Fitting a minibinder to an actinomycete primase/polymerase-like protein

The chemical problem at this site is that greasy and charged groups lie side by side. Valines and prolines offer nonpolar surface, but among them are an aspartate, several arginines and exposed backbone groups, all costly to strip of water without a polar partner in return. The target is a bifunctional DNA primase/polymerase-like protein from Actinomycetes, possibly a single domain of it, and the binder is a helical protein of 63 residues. Every structure and outcome here is computed, and none has been measured in an assay.

Target sequence: MLSTHPYPAGELTEMRCAATDYAAHGWLICPGARVPHPRPDTSDGRPSPEEADLVCRGEPLSKDEAFDAWTDRPWPILLRPGAVGAIDLGPGDGRTEAILRDAGCLGPILVGPGPRWHLIVEHAPDQGTRAIQPPRSVREGCLLLPPSRVPSWISRWRISPEETGWSLPDHSSARAALNAGTRRD

Starting binder: MTYKERFIERFEELYNAGDEEMLDKAREFLVSLIENSGGDMSNEELDELSDVWEEKYYEYANQ

This is the structural model for those sequences.
Amino acid sequence: MLSTHPYPAGELTEMRCAATDYAAHGWLICPGARVPHPRPDTSDGRPSPEEADLVCRGEPLSKDEAFDAWTDRPWPILLRPGAVGAIDLGPGDGRTEAILRDAGCLGPILVGPGPRWHLIVEHAPDQGTRAIQPPRSVREGCLLLPPSRVPSWISRWRISPEETGWSLPDHSSARAALNAGTRRD
Amino acid sequence: MTYKERFIERFEELYNAGDEEMLDKAREFLVSLIENSGGDMSNEELDELSDVWEEKYYEYANQ
């Protein structure tokens, strides 16, 4: 497989290490499978690769399962919301980062398309025992984790989990800090 | 039945029914197969499923 793999060996190793590290820290991750949207285009009707959804391939993986899953391909890494969640910070702004830092609520900050920033947080304490069904729109609520790449965009950290020692701020505290900070305008 | 065979059967069922939302429903079924595979779908099976989706989509679009 690796000798015929279209990706450089270094890329596969990097993706495998990242996926394993996320899973080892309890982040709910899965490989992202690409599913094109049907596009009835009057010219040829072919779906565009850049408009494909990334679909969670199966259930979130343990550390050992992630190591195995990334053996052959550098699958995109999808974060499924759960014990680890995210707050959409909107367009990137150094003021927002400063507000979180001053409040002691700074955590990993993911840079997504738009660009939009997401603060990674510990989810609200009690999610109950509710069964979570995968959404039909498979990209809703999922985030693309670094160093994942899709044709139109590369996922990256502004502040990595390693830089925070994998410490995550509490969701409620971070939201409260953001609300208080933005009101001072 | 294989994942490929399950998808083809559903696609043909939707096609024969004349459903105007056929492509959307077929895609939703494909997504469900991938998400609910439980990690048992091999890379080869996923590739076959992707290939069949594109083949069936273009057959439909060329009618």
């Amino acid at each position: 497989m690796l000798s015929t793999h279209p990706y450089p060996a270094g890329e596969l190793t990097e993706m495998r290490c990242a996926a394993t590290d996320y899973a080892a820290h309890g982040w709910l991750i899965c490989p992202g499978a690409r599913v094109p949207h049907p596009r009835p285009d009057t010219s040829d009707g072919r779906p565009s690769p850049e408009e494909a959804d990334l679909v969670c391939r199966g259930e979130p993986l343990s550390k050992d399962e992630a190591f195995d899953a990334w053996t052959d391909r550098p699958w995109p890494i999808l974060l499924r919301p759960g014990a680890v969640g995210a707050i959409d910070l909107g367009p990137g702004d150094g003021r927002t980062e400063a507000i979180l830092r001053d409040a002691g609520c700074l955590g990993p900050i993911l840079v997504g398309p738009g660009p939009r920033w997401h603060l990674i947080v510990e989810h609200a304490p009690d999610q109950g025992t509710r069964a979570i069904q995968p959404p039909r729109s498979v990209r809703e609520g999922c985030l693309l984790l670094p160093p994942s790449r899709v044709p139109s965009w590369i996922s990256r950290w502004r502040i990595s989990p390693e830089e925070t020692g994998w410490s995550l701020p509490d969701h409620s505290s971070a939201r409260a800090a953001l609300n208080a900070g933005t009101r001072r305008d | 039945m294989t994942y490929k065979e399950r998808f083809i059967e559903r696609f043909e069922e939707l096609y024969n029914a004349g459903d105007e939302e056929m492509l959307d429903k077929a895609r939703e079924f494909l997504v469900s197969l991938i998400e609910n595979s439980g990690g048992d779908m091999s890379n080869e099976e996923l590739d076959e499923l992707s290939d069949v989706w594109e083949e069936k989509y273009y057959e439909y679009a060329n009618q």

The binder's second helix lies along the target's Val35 and Val55. The loop that follows meets target Arg57, and the third helix reaches from target Arg73 and Trp75 to Pro36, Pro38 and beyond. All mutations are in the binder, and each mutant is compared with the parent sequence, meaning the best design up to that point.

We begin with E28R+N43E. Binder Glu28 has no steady contact, while Asn43 hydrogen-bonds to target Arg57 and rests against Arg73. The mutant is predicted to bind less avidly than the parent sequence. The model cannot place it with confidence, so there are no new contacts to read. A glutamate beside target arginines looks attractive on paper, but charge alone is evidently a poor guide to this pair.

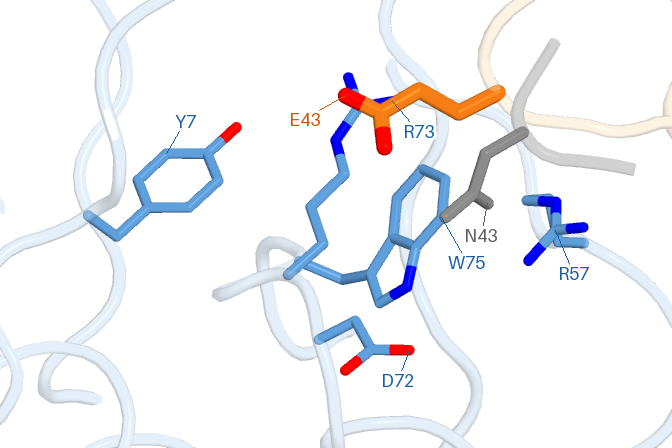
N43E near target Arg57, Arg73 and Trp75, with the old side chain gray, the new one orange and the target's residues blue. Each close-up shows one of several predicted models, with close polar atoms joined by dashes; the text goes by what most predictions agree on, which may be fewer bonds.

In R27Q+E28K+V31S, binder Glu28 changes along with two interface residues. Arg27 forms a salt bridge with target Asp53, hydrogen-bonds to the backbone of Val35 and Pro36, and lies against Val35, His37 and Pro38; binder Val31 covers target Val35 and Val55. The result is predicted to be a far looser binder, with no reliable pose. Giving up both the arginine's network and a nonpolar contact is a plausible cause.

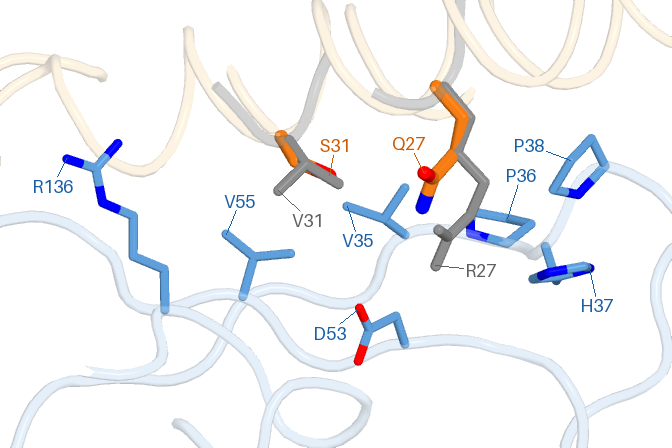
R27Q and V31S beside target Val35, Pro36, Pro38, Asp53 and Val55.

R27H+N43Q replaces the same binder arginine, together with the asparagine that meets target Arg57 and Arg73. Predicted affinity stays about where it was, and the parent sequence is retained. Binder His27 keeps the target's Pro36 backbone and Pro38, while Gln43 keeps only Arg73. The pose shifts: binder Ile34 loses target Arg57 and Gly58, but binder Asp24 pairs with target Arg39, and binder Leu30 and Ser50 reach target Pro36. These exchanges may roughly cancel.

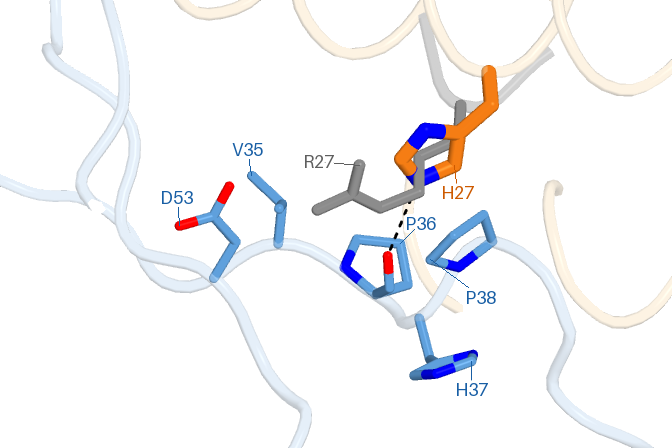
R27H against target Val35, Pro36, His37, Pro38 and Asp53.

E28Y+S42A+Y58V alters the binder's uninvolved Glu28, its Ser42, whose backbone hydrogen-bonds to target Arg57, and its Tyr58, which leans on target Arg46. Together they are expected to impair binding. No dependable pose emerges. Valine may be too short to replace the tyrosine's contact, though any of the three could contribute.

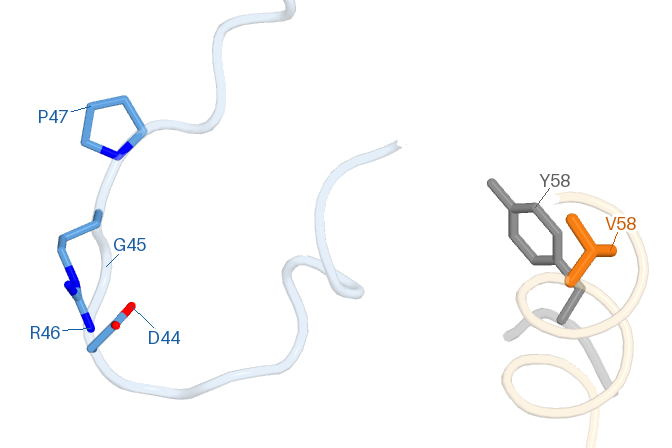
Y58V near target Asp44, Gly45, Arg46 and Pro47.

E35D+N43D shortens binder Glu35, which lies against target Val55, and puts a charge on Asn43, the partner of target Arg57 and Arg73. This mutant is computed to bind less well, and its placement is uncertain. Aspartate offers less aliphatic chain to a valine, and both mutants with an acid at binder position 43 have fared poorly, although neither isolates it.

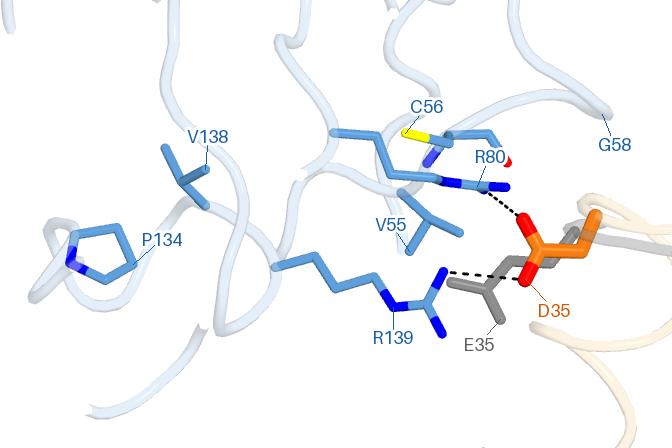
E35D near target Val55, Arg80 and Arg139.

R27Y+E54M exchanges binder Arg27, with its network around target Asp53, and binder Glu54, which only grazes target Pro36. The predicted complex is far tighter, and this becomes the parent sequence. Binder Tyr27 lies on target His37 and hydrogen-bonds to Asp53, while binder Met54 covers target Pro36 and Pro38. Some other binder contacts with target Pro38 and Pro47 lapse. Methionine probably suits proline rings better than a carboxylate does, and tyrosine supplies a flat face while still satisfying the aspartate, but the credit belongs to the pair.

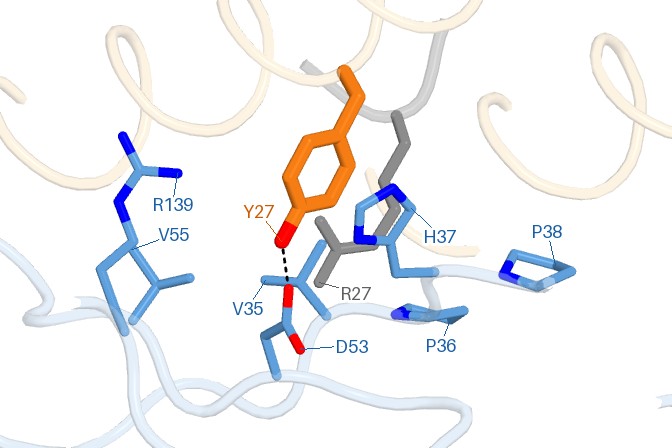
R27Y among target Val35, His37, Pro38 and Asp53.

Next comes E28K+G39N+S50I. In the current parent sequence, Glu28 forms a salt bridge with target Arg139, Gly39 has no steady partner, and Ser50 just brushes target Pro36. Computed affinity rises, and all three mutations are carried forward. Binder Ile50 now sits on target Pro36, Lys28 and Asn39 make no lasting contact, and binder Glu35 settles against target Arg139. Extra nonpolar cover for the proline is the simplest explanation, and the lost salt bridge appears dispensable.

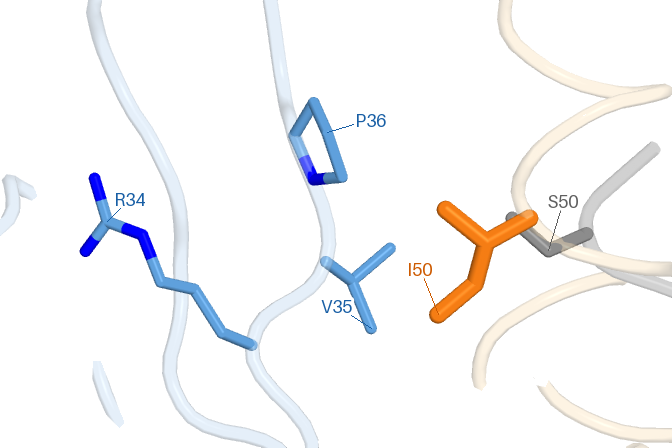
S50I beside target Arg34, Val35 and Pro36.

L30W+V31N changes binder Leu30 and Val31, which rest on target Val35 and Val55 respectively. The double mutation is predicted to impair binding severely, and the model finds no convincing pose. An indole may crowd one valine while an amide makes a poor partner for the other, which would agree with the earlier polar substitution at binder position 31.

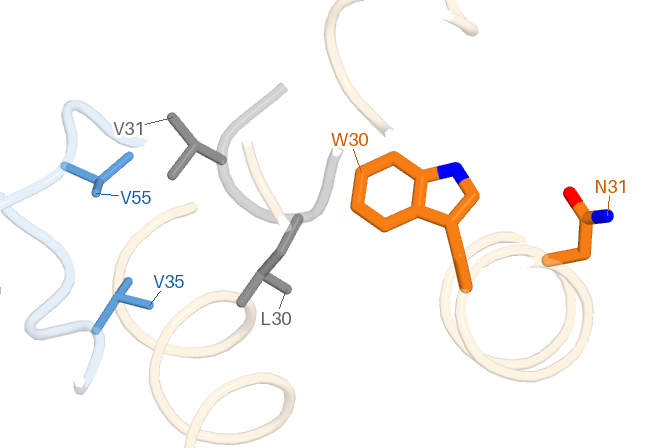
V31N and L30W, laid onto the parent sequence's pose, with target Val35 and Val55.

M41L+D47A involves binder Met41, whose backbone hydrogen-bonds to target Arg57, and binder Asp47, which pairs with target Arg73. The mutant is expected to bind far less avidly. Leu41 preserves the backbone bond, but Ala47 touches nothing steadily, and binder Glu35 leaves target Val55 and Arg139 for Arg80. Losing the Arg73 salt bridge is an obvious suspect, though the leucine could also disturb the binder's loop.

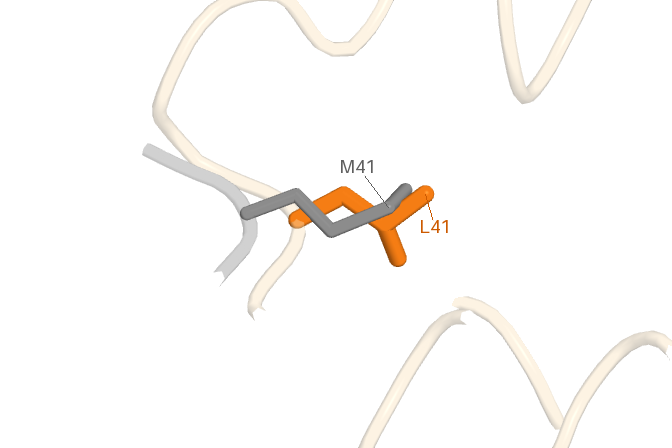
M41L in the binder's loop, with no target residue close enough to be drawn.

L30I+E44M swaps binder Leu30, on target Val35, for its isomer, and replaces Glu44, which has no regular target contact. The model predicts a much looser binder and cannot settle on a pose. The contacts do not explain so large an effect, although branching at the beta carbon could alter how the helix packs.

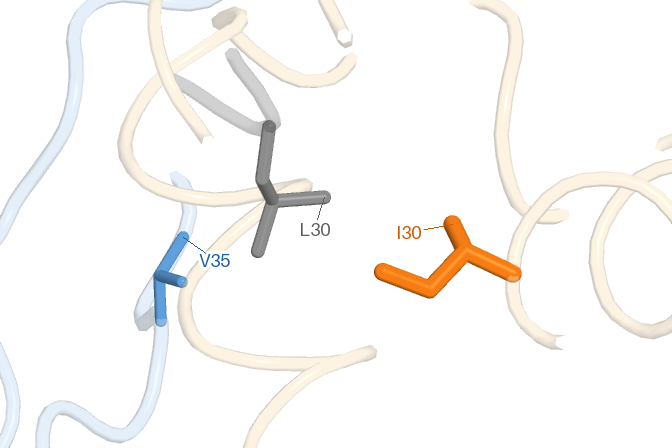
L30I, laid onto the parent sequence's pose, next to target Val35.

I34V+D47E+M54I modifies three contacting residues. Binder Ile34 lies on target Val55 and Arg57 and shares a backbone hydrogen bond with Gly58; binder Asp47 pairs with target Arg73, and binder Met54 covers target Pro36. Predicted affinity falls steeply, with no trustworthy pose. Each mutation keeps the chemical class but changes the reach, suggesting that shape matters in at least one of these places.

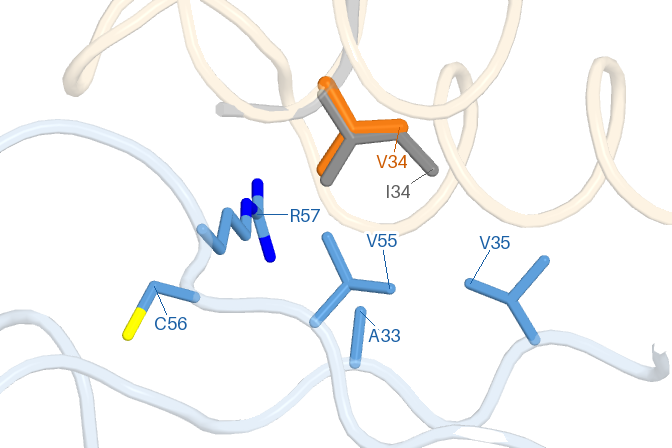
I34V, laid onto the parent sequence's pose, near target Val35, Val55 and Arg57.

I34F+M54V+A61L enlarges binder Ile34 over target Val55 and Arg57, shortens Met54 over target Pro36, and enlarges Ala61, which skims target Pro47. Binding is expected to suffer greatly, and again the binder is not reliably placed. A phenyl ring might push apart the backbones that meet at target Gly58, while valine may fall short of the proline.

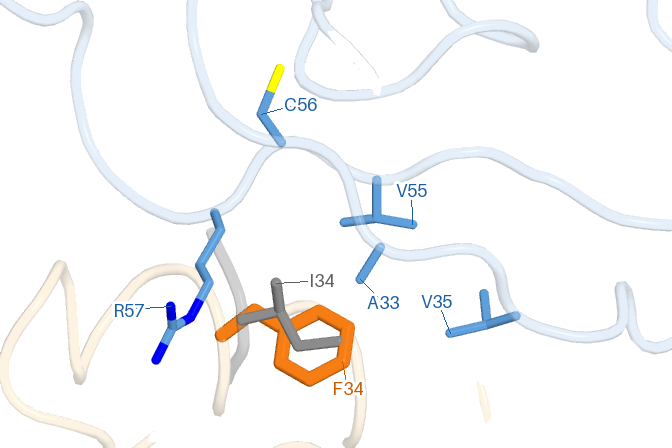
I34F near target Ala33, Val35, Val55 and Arg57.

L30E+M41L+M54Q puts polar groups where binder Leu30 meets target Val35 and binder Met54 meets target Pro36, and changes Met41, backbone partner of target Arg57. This mutant is predicted to bind much more weakly, and its pose is unresolved. Burying polar groups against hydrocarbon is usually costly, but M41L has now appeared in both this and an earlier large loss, so it may share the blame.

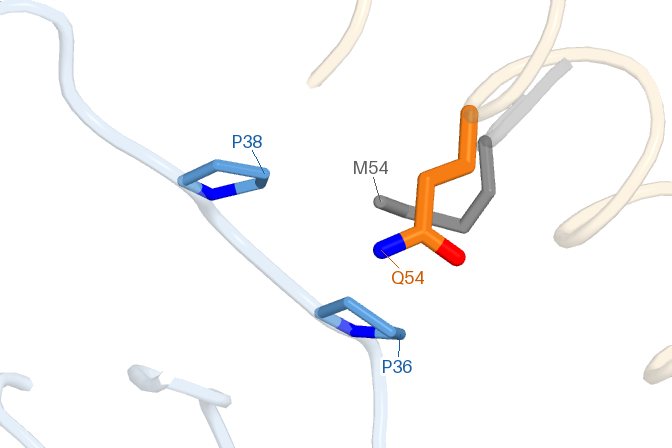
M54Q, laid onto the parent sequence's pose, beside target Pro36 and Pro38.

In Y27W+L46D, the outgoing binder Tyr27 touches target Val35 and His37 and hydrogen-bonds to Asp53, while binder Leu46 nestles among target Ala33, Arg57 and Trp75. The prediction is a far looser complex. Binder Trp27 spreads onto target Pro38 and bonds to the Pro36 backbone, but loses the hydrogen bond to Asp53. Binder Asp46 gains a salt bridge with target Arg57 and gives up Ala33, and binder Glu35 again moves to target Arg80. The new contacts may not repay the cost of a carboxylate in a largely nonpolar niche.

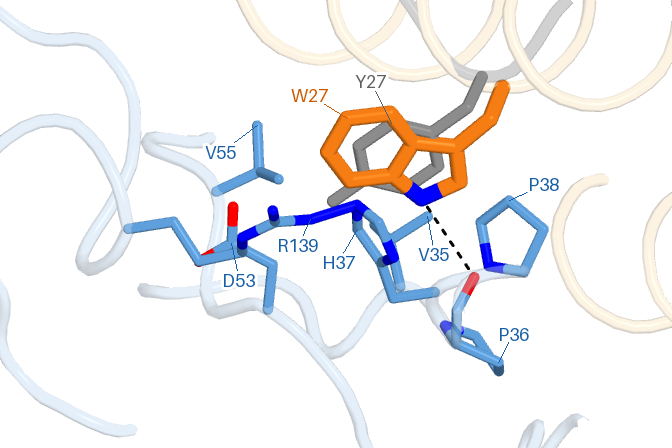
Y27W among target Val35, Pro36, His37, Pro38 and Asp53.

E35D+L46F changes binder Glu35, which now touches target Val55 and pairs with Arg139, and Leu46 in that same niche. Modelled affinity falls. Binder Asp35 bridges target Arg80 and Arg139 but leaves Val55, and binder Phe46 keeps target Ala33 and Trp75 but loses Arg57. Both mutants containing E35D have lost ground, so the glutamate's contact with the valine may be worth more than an added salt bridge.

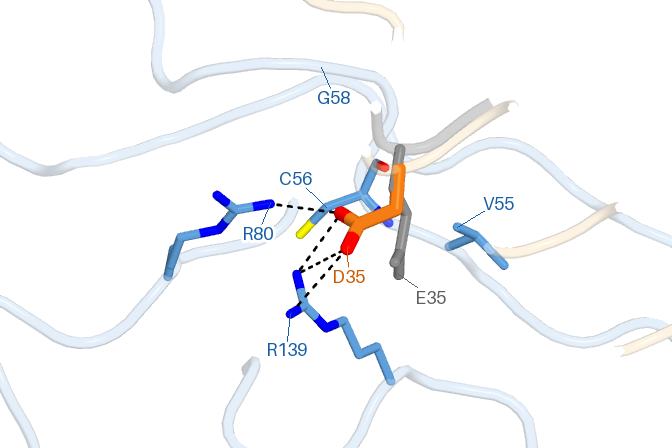
E35D between target Val55, Arg80 and Arg139.

S42L+E44N+L46M replaces binder Ser42, by now only glancing off target Arg57, the noncontacting Glu44, and Leu46 against target Ala33, Arg57 and Trp75. The combination is predicted to weaken binding sharply. No secure pose is available to explain it. Serine often caps the start of a helix, so the damage could lie partly within the binder.

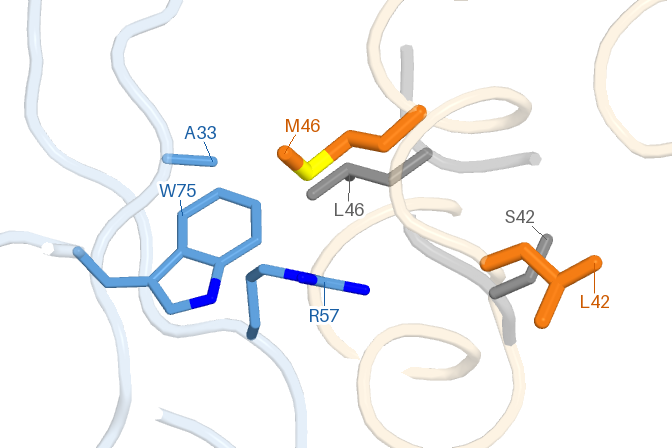
L46M and S42L near target Ala33, Arg57 and Trp75.

E9Q+Y57R alters binder Glu9, in the first helix and without a steady target contact, and binder Tyr57, which lies on target Pro38 and Pro47. This mutant is predicted to bind more avidly and becomes the parent sequence. The binder's new Arg57 stays on target Pro38 and hydrogen-bonds to the His37 backbone, while Gln9 still makes no lasting contact. Elsewhere, binder Gly38 bonds through its backbone to target Arg57, and binder Asn39 meets target Gly58. Arginine plausibly suits this loop by laying its chain on the proline and offering a donor to the backbone, though it is not tested alone.

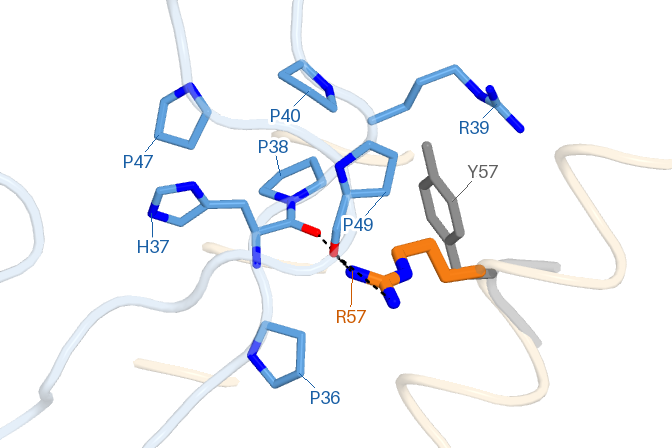
Y57R beside target Pro36, His37, Pro38 and Pro47.

D24S+Y27I+L46Y replaces binder Asp24, at the fringe of target Pro38; Tyr27, which touches target Val35 and Pro38 and hydrogen-bonds to Asp53; and Leu46, now on target Arg57 and Trp75. The mutant is predicted to be a far looser binder. Ser24 makes no steady contact, and Ile27 keeps nonpolar contacts but cannot bond to target Asp53. Binder Tyr46 reaches the target's Ala33 and Arg34 backbone but, like phenylalanine, loses Arg57. Binder Leu30 and Ile34 also leave their target valines, suggesting that the second helix is less well seated.

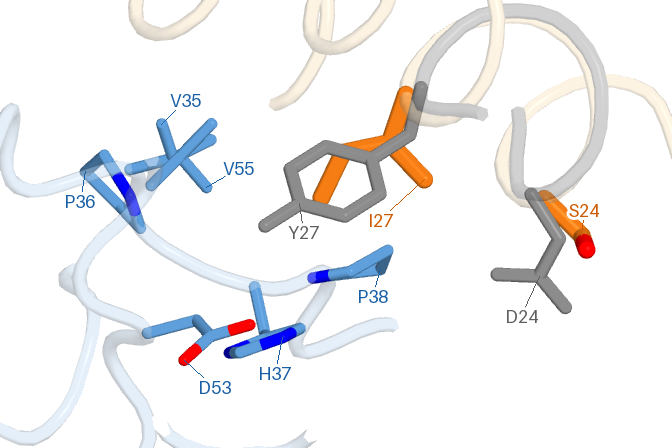
Y27I and D24S near target Val35, His37, Pro38 and Asp53.

The best design overall therefore carries E9Q+R27Y+E28K+G39N+S50I+E54M+Y57R. It is predicted to bind far better than the starting sequence, with a confidently modelled interface.

Final binder: MTYKERFIQRFEELYNAGDEEMLDKAYKFLVSLIENSGNDMSNEELDELIDVWMEKRYEYANQ

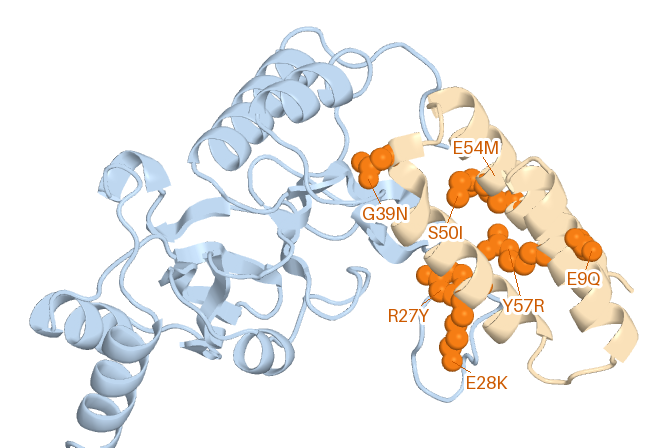
The whole final complex, with the target pale blue, the binder pale orange and the side chains that differ from the start as orange spheres.

Since the mutations always arrive in groups, the preferences at single positions are inferences. What the predictions favor is close-fitting nonpolar cover for the target's Val35, Pro36 and Val55, supplied by binder Leu30, Val31, Ile34, Ile50, Trp53 and Met54. Binder Leu46 fits against target Arg57 and Trp75, and every mutant replacing it fares worse.

Around this core, the favored side chains combine packing with a polar bond: binder Tyr27 to target Asp53, binder Glu35 across target Val55 to Arg139, and binder Arg57 over target Pro38 to the His37 backbone. Binder Asn43 and Asp47 engage target Arg57 and Arg73, while the end of the second helix and the adjoining loop offer backbone hydrogen bonds to target Arg57 and Gly58.

The predictions argue against polar groups on the target's valines, bulky rings at binder positions 30, 34 and 46, and shorter or branched substitutes for binder Met54. They also discourage adding acids merely because arginines are near, since a new salt bridge is a doubtful trade for a well-fitted nonpolar contact.